# A minibinder for a Nostoc helix-turn-helix transcriptional regulator

Target, a helix-turn-helix transcriptional regulator from Nostoc (possibly one domain of it): MHKHYHFARAFKVTHGLSPYQYVLRCRLELAQQLLQNQKRSLVQVAVEAGFGNQNHMTSVFQRMLNTTPKRSQQEMSNILDHT

Starting minibinder, 94 residues: PFLEDLAEEVAEELEKIDLSDEASVRKILAKAARKIMKESGGDSEKSNEMVSELADILTEKILERDPGIDDAIIVAIMDTLHEAHSEILSALSQ

Predicted structure:
Amino acid sequence: MHKHYHFARAFKVTHGLSPYQYVLRCRLELAQQLLQNQKRSLVQVAVEAGFGNQNHMTSVFQRMLNTTPKRSQQEMSNILDHT
Amino acid sequence: PFLEDLAEEVAEELEKIDLSDEASVRKILAKAARKIMKESGGDSEKSNEMVSELADILTEKILERDPGIDDAIIVAIMDTLHEAHSEILSALSQ
Repeated sequence: MHKHYHFARAFKVTHGLSPYQYVLRCRLELAQQLLQNQKRSLVQVAVEAGFGNQNHMTSVFQRMLNTTPKRSQQEMSNILDHT
Repeated sequence: PFLEDLAEEVAEELEKIDLSDEASVRKILAKAARKIMKESGGDSEKSNEMVSELADILTEKILERDPGIDDAIIVAIMDTLHEAHSEILSALSQ
């Protein structure tokens, strides 16, 4: 049993998130970090972040961030190029 | 009420099996994904939203039925649901 999942139940009581929603949030944060590396494919990001597939990762980005992994990656590239 | 009724049906079916039996769990979740695809008319954006909502509702129903369940099992079930849905979408794009 991973400590993240035990923490997720406590976090749900405090913040109203299910264990699954908490795990999705953690995966989302890791995916965003991985997208900063322009050499990783979206499939690689999805696998490494724990989503397992690109469709699932994309749906979580749309639901939680109202964007896509591809659009987020392009926005990060534009910011870095103009900084 | 569609997703609420579906979640209740899935929770009841999962309760009757050994959750370590991956094949049985996947069969139940693939059936649920097919029902969502039928209800969404095959639209990927709509079905993605419905699968995500189903996962949220189903998580609550599983916790109501077994408050002591290992969170990792819940996560595995929801990952399996999304995998089954993605396989259907991939098959339709061919």

The site is mostly helical. Target Pro19, Tyr20 and Val23 offer nonpolar surface, with Arg9, Arg27 and Arg63 providing positive charge and Asn53, Asn55 and His56 forming a polar patch. The binder meets it with helices 3 and 4 and the loop between them.

Every structure and binding outcome described here is computed, not measured. All mutations are in the binder, and each mutant is compared with its parent, the best design up to that point.

## Target Arg63 and the flanks of the site

E53D/H82P is a better predicted binder than the starting design. In helix 3, binder Glu53 only grazes target Arg63, whereas the shorter Asp53 forms a salt bridge with it. In helix 4, Pro82 keeps the histidine's packing on target His56 but gives up its contacts with target Tyr20, which now hydrogen-bonds to binder Asp79. Binder Ser86 loses its hydrogen bond to target Asn53. Either mutation could be responsible, and both pass into the new parent.

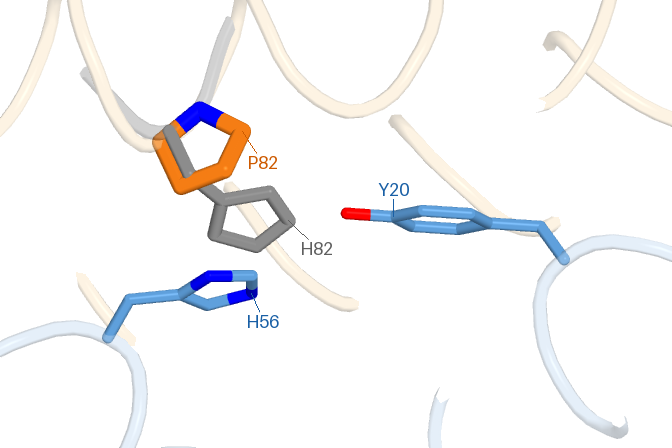
H82P near target Tyr20 and His56, with the old side chain gray, the new one orange and target residues blue. In every panel, a dashed line is a polar contact in that particular model; only those that persist from model to model count as bonds in the text.

With D53E/L89G, predicted affinity decreases sharply, and no reliable binding mode emerges. Restoring glutamate may forfeit the salt bridge to target Arg63. Binder Leu89 hardly reaches target Asn55, but glycine there could loosen helix 4.

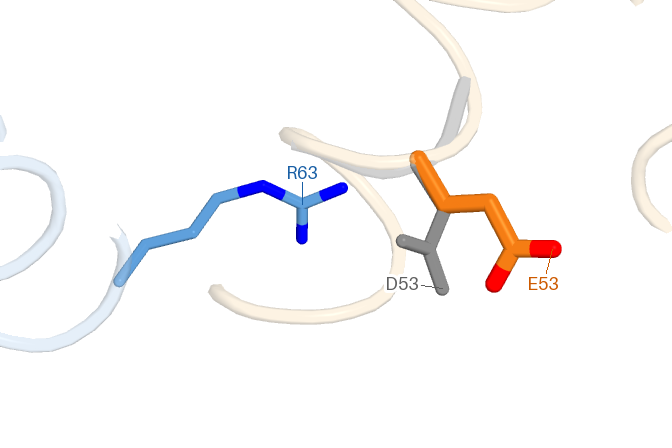
D53E near target Arg63, overlaid on the parent's pose.

S52D/P67E is expected to hurt badly, leaving the binder's placement uncertain. In the parent, binder Ser52 rests against target Arg63, and the backbone of loop residue Pro67 hydrogen-bonds to target Arg9. Acids might seem to suit both arginines, but Asp52 may crowd the binder's nearby carboxylates, and removing proline may relax the loop.

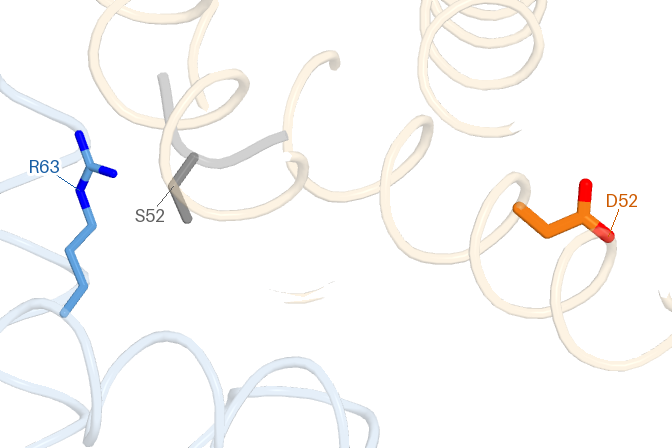
S52D near target Arg63, overlaid on the parent's pose.

## Helix 4 along target Arg9, Pro19 and Arg27

T59K/D71Y is a far poorer predicted binder, with no dependable pose. Binder Asp71 had paired with target Arg9 and packed against target Tyr5 and Pro19, and tyrosine cannot supply its charge. Lysine also puts a long cation where binder Thr59, in helix 3, just brushed target Ser18, Pro19 and Tyr20.

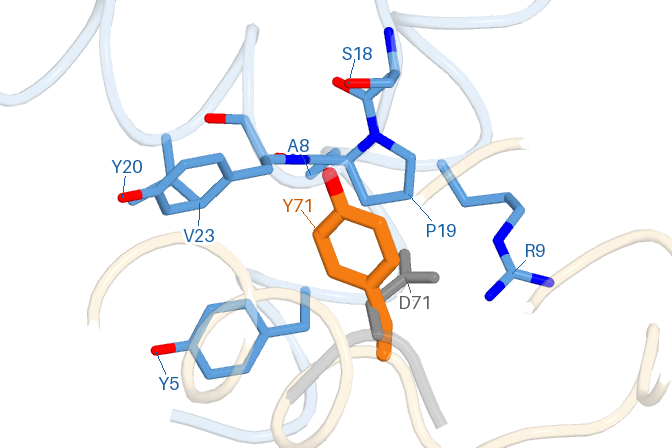
D71Y among target Tyr5, Arg9, Pro19 and their neighbors, overlaid on the parent's pose.

D71S/V75A is predicted to destabilize the complex severely, and the model cannot settle on a docking. Serine removes the charge facing target Arg9, while alanine trims the hydrocarbon that binder Val75 lays on target Tyr20 and Val23. Either loss could matter.

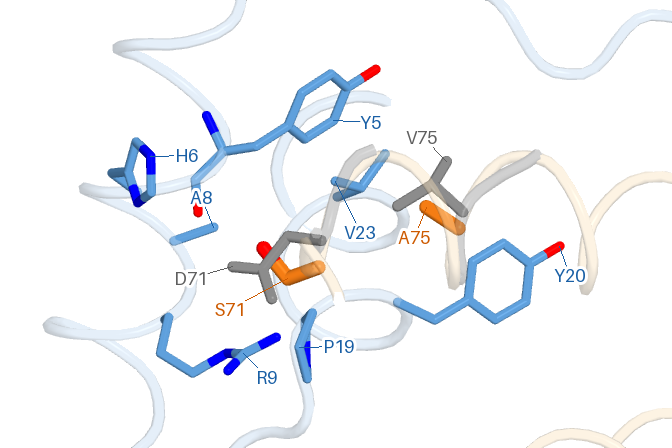
D71S/V75A near target Arg9, Pro19, Tyr20 and Val23, overlaid on the parent's pose.

Predicted affinity falls steeply with A72V/D79E, which yields no trustworthy pose. Binder Ala72 sits against target Tyr5, where a branched side chain may not fit. Binder Asp79 links target Tyr20 and Arg27 through a hydrogen bond and a salt bridge. Glutamate keeps the charge but extends its reach.

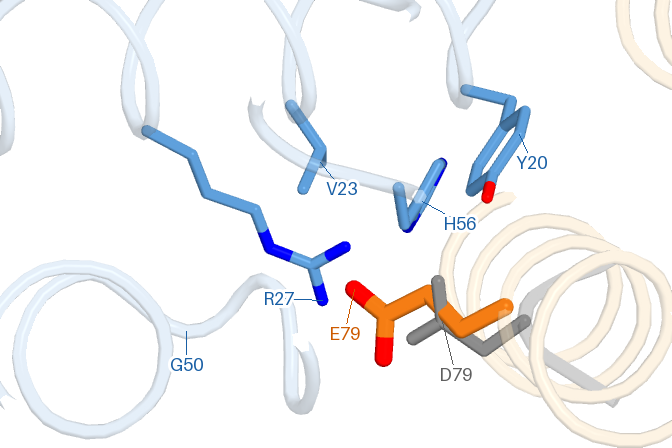
D79E near target Tyr20 and Arg27, overlaid on the parent's pose.

D71F/D79E is also expected to hurt greatly, again without a well-defined complex. Phenylalanine cannot replace the salt bridge to target Arg9, and the acid facing target Arg27 is lengthened once more. The results at binder position 71 fit a need for negative charge, although Asp71 is never changed alone.

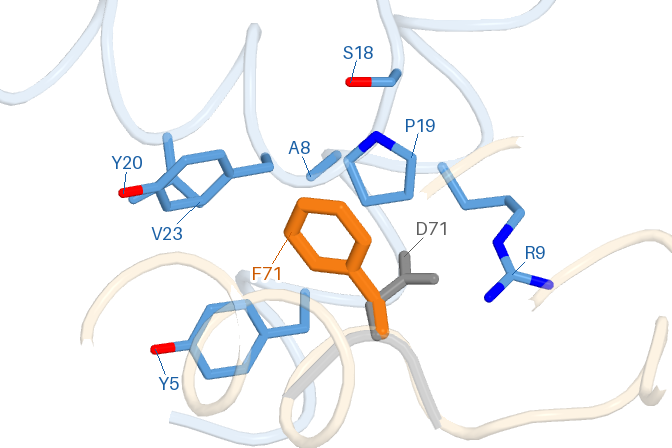
D71F near target Tyr5, Arg9 and Pro19, overlaid on the parent's pose.

## Helix 3 against target Tyr20 and Arg63

D53Y/A55S is a poorer predicted binder. Binder Tyr53 makes no lasting target contact, so the salt bridge to target Arg63 disappears. Ser55 packs on target Tyr20 as alanine did, though with a more polar group. The missing ion pair is the more visible explanation.

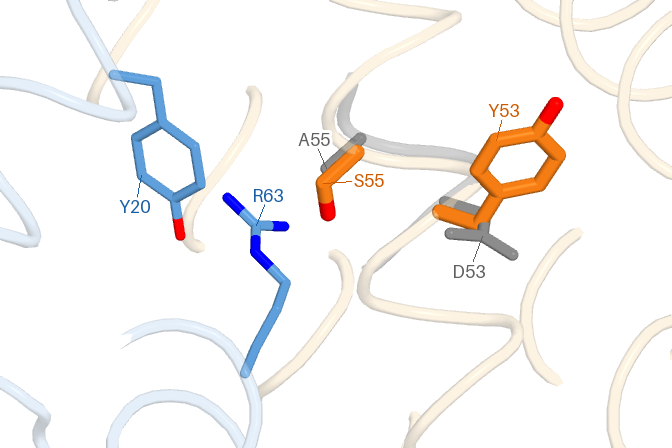
D53Y/A55S with target Tyr20 and Arg63.

Predicted affinity increases with S44E/S52M. Binder Ser52 packed only on target Arg63, while methionine also reaches target Val60, plausibly burying more nonpolar surface. Glu44 just skims target Asn55, where serine had no steady contact, and binder Asn48 stops packing on target Ser59. The contacts point toward Met52 without isolating it, and both mutations are carried forward.

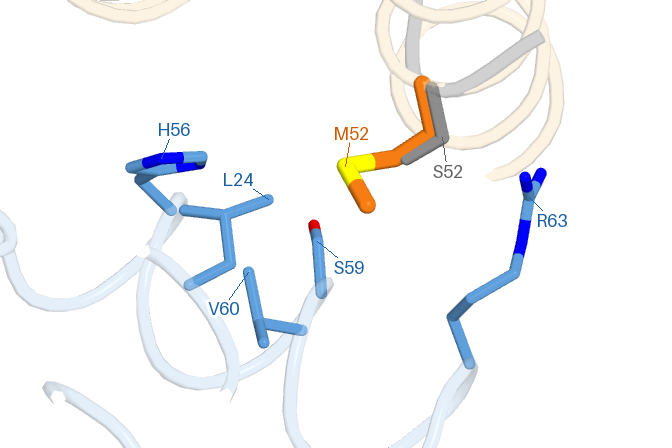
S52M near target Ser59, Val60 and Arg63.

## The surface around target Tyr20 and His56

V75Y/M78I is predicted to destabilize the complex strongly, and its pose is unreliable. Binder Val75 and Met78 both lie against target Tyr20 in the parent. Tyrosine may be too large for the valine's space, and branched isoleucine may follow the ring less well than flexible methionine.

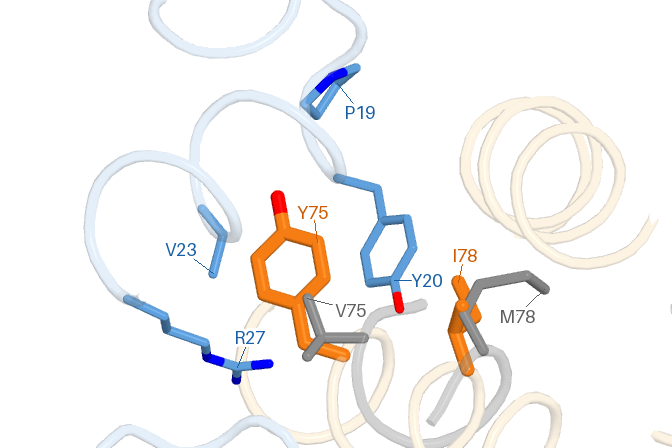
V75Y/M78I with target Pro19, Tyr20, Val23 and Arg27.

M78G/P82F is a much poorer predicted binder. Gly78 scarcely touches the target Tyr20 ring that methionine covered, and it may also weaken helix 4. Phe82 packs on both target Tyr20 and His56, where proline packed only on His56, but the added contact does not rescue the mutant.

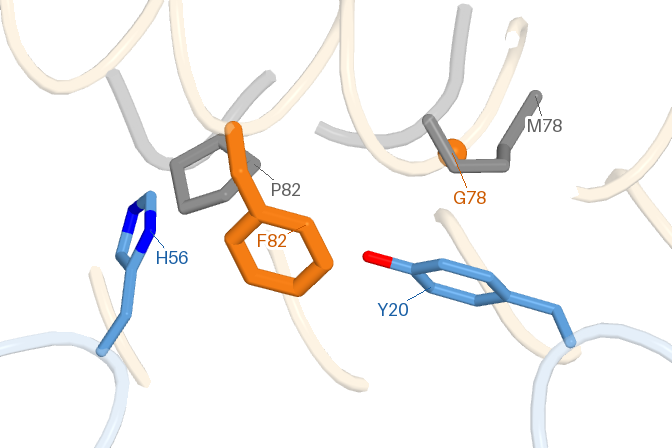
M78G/P82F with target Tyr20 and His56.

A55P/S86G is predicted to stabilize the complex, and it becomes the parent. Binder Pro55 packs on target Tyr20 as alanine did, and Gly86, like serine, only grazes target Asn53. The contact changes lie nearby: binder Met52 adds packing on target Ser59, while binder Asp56 gains a hydrogen bond to target Ser18 and packing on target Gln21 but loses its salt bridge to target Arg63. Proline may subtly reseat helix 3, although the two mutations are not separated.

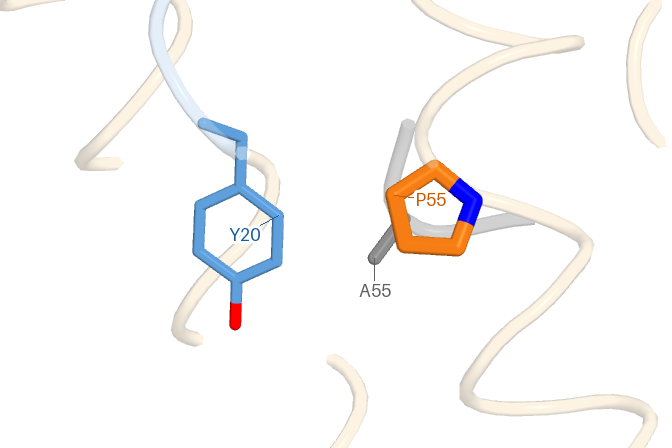
A55P beside target Tyr20.

P55K/P82F is expected to hurt severely and gives no credible docking. A long, charged lysine replaces the compact ring against target Tyr20. Phenylalanine replaces binder Pro82, which in this parent packs on target His56 and hydrogen-bonds through its backbone to target Asn53. Both positions may have little room to spare.

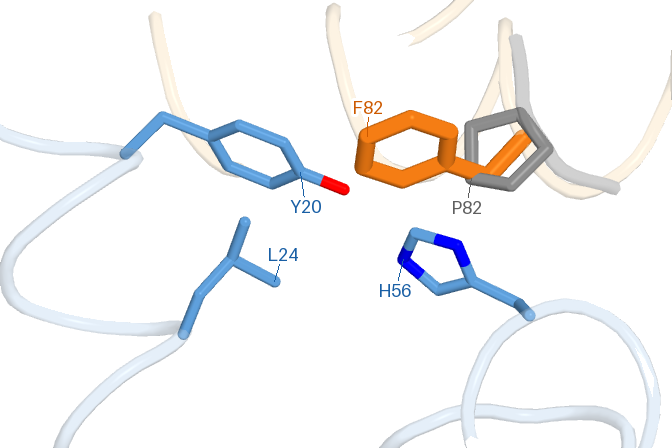
P82F near target Tyr20, Leu24 and His56, overlaid on the parent's pose.

## The polar rim

E44T/D56S leaves predicted affinity essentially unchanged, and the parent stays. Thr44, like glutamate, barely reaches target Asn55. Ser56 loses the hydrogen bonds that binder Asp56 made to target Ser18 and Gln21 and finds no steady replacement. Those bonds may be worth little more than the hydration they displace.

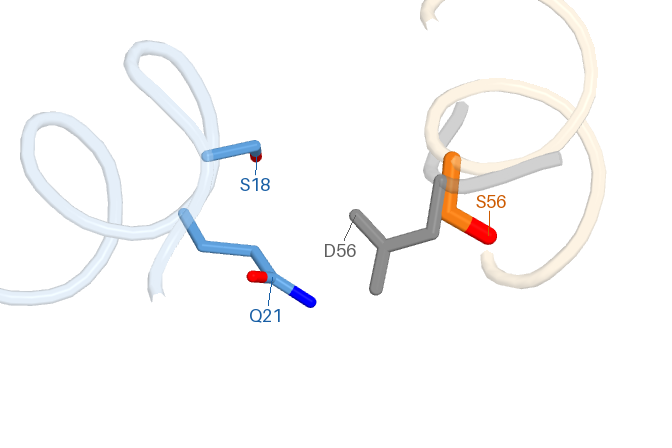
D56S with target Ser18 and Gln21.

Predicted affinity decreases greatly with D79E/P82R. Binder Glu79 keeps the hydrogen bond to target Tyr20 and the salt bridge to target Arg27, and it adds packing on Tyr20. Arg82 still packs on target His56, but the backbone bond to target Asn53 is gone, as is the bond from binder Asn48 to target Asn55. These losses suggest a disturbed fit at the polar patch, with an added cation near an already basic surface.

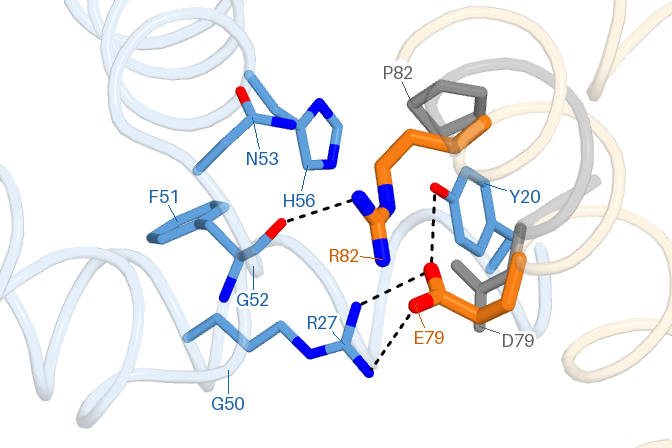
D79E/P82R with target Tyr20, Arg27, Asn53, His56 and their neighbors.

P82M/E83R is a poorer predicted binder. Met82 packs on target Tyr20 and His56 but lacks the parent's backbone bond to target Asn53. Binder Glu83 lightly touched that asparagine, whereas Arg83 has no stable partner and makes the binder less negative. Extra packing at position 82 again brings no net gain.

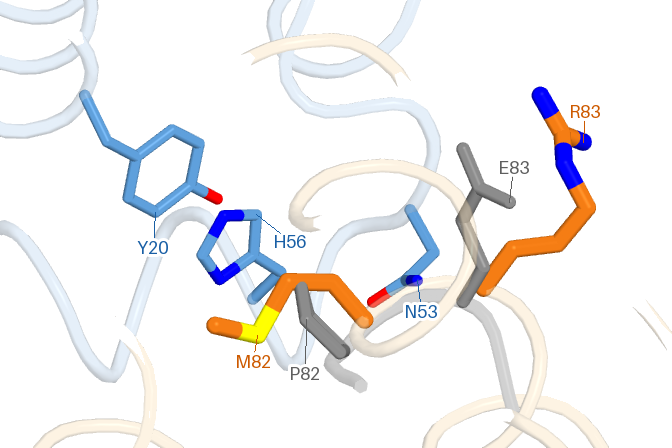
P82M/E83R with target Tyr20, Asn53 and His56.

E49D/L89Y is expected to hurt. Binder Asp49 forms a salt bridge with target Arg63, which glutamate only grazed, while Tyr89 loses the leucine's faint contact with target Asn55. The contacts do not explain the decline, and Leu89 may matter to the binder's own fold.

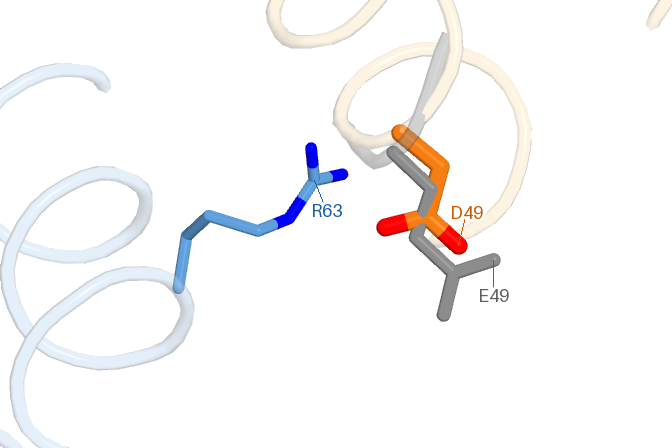
E49D beside target Arg63.

## What the target wants from a binder

The best design carries S44E/S52M/E53D/A55P/H82P/S86G. It is a far better predicted binder than the start, with a confidently modelled interface.

Final sequence: PFLEDLAEEVAEELEKIDLSDEASVRKILAKAARKIMKESGGDEEKSNEMVMDLPDILTEKILERDPGIDDAIIVAIMDTLPEAHGEILSALSQ

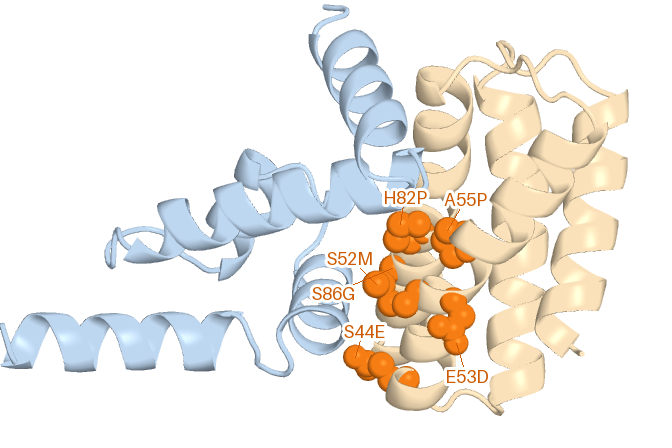
The whole final complex, with the target pale blue, the binder pale orange and side chains that differ from the start as orange spheres.

The predictions favor a close nonpolar fit around target Tyr20, supplied by binder Pro55, Val75 and Met78, with Val75 also covering target Pro19 and Val23. Binder Met52 adds a flexible hydrophobic chain across target Ser59, Val60 and Arg63. At binder position 82 they favor compact proline, which packs on target His56 and hydrogen-bonds through its backbone to target Asn53.

Around this core, the models favor short acids. Binder Asp53 pairs with target Arg63, and Asp79 with target Arg27 and Tyr20. Binder Asp71 pairs with target Lys12 in the final model and with Arg9 in earlier ones. Binder Asn48 adds a hydrogen bond to target Asn55, while binder positions 44 and 56 appear more tolerant.

The predictions argue against removing or lengthening those aspartates, shrinking or reshaping Val75 and Met78, putting long or bulky side chains at binder position 82, introducing lysine or arginine near this basic site, and replacing Leu89. Because every mutation is tested with a partner, these preferences are inferences from pairs of changes.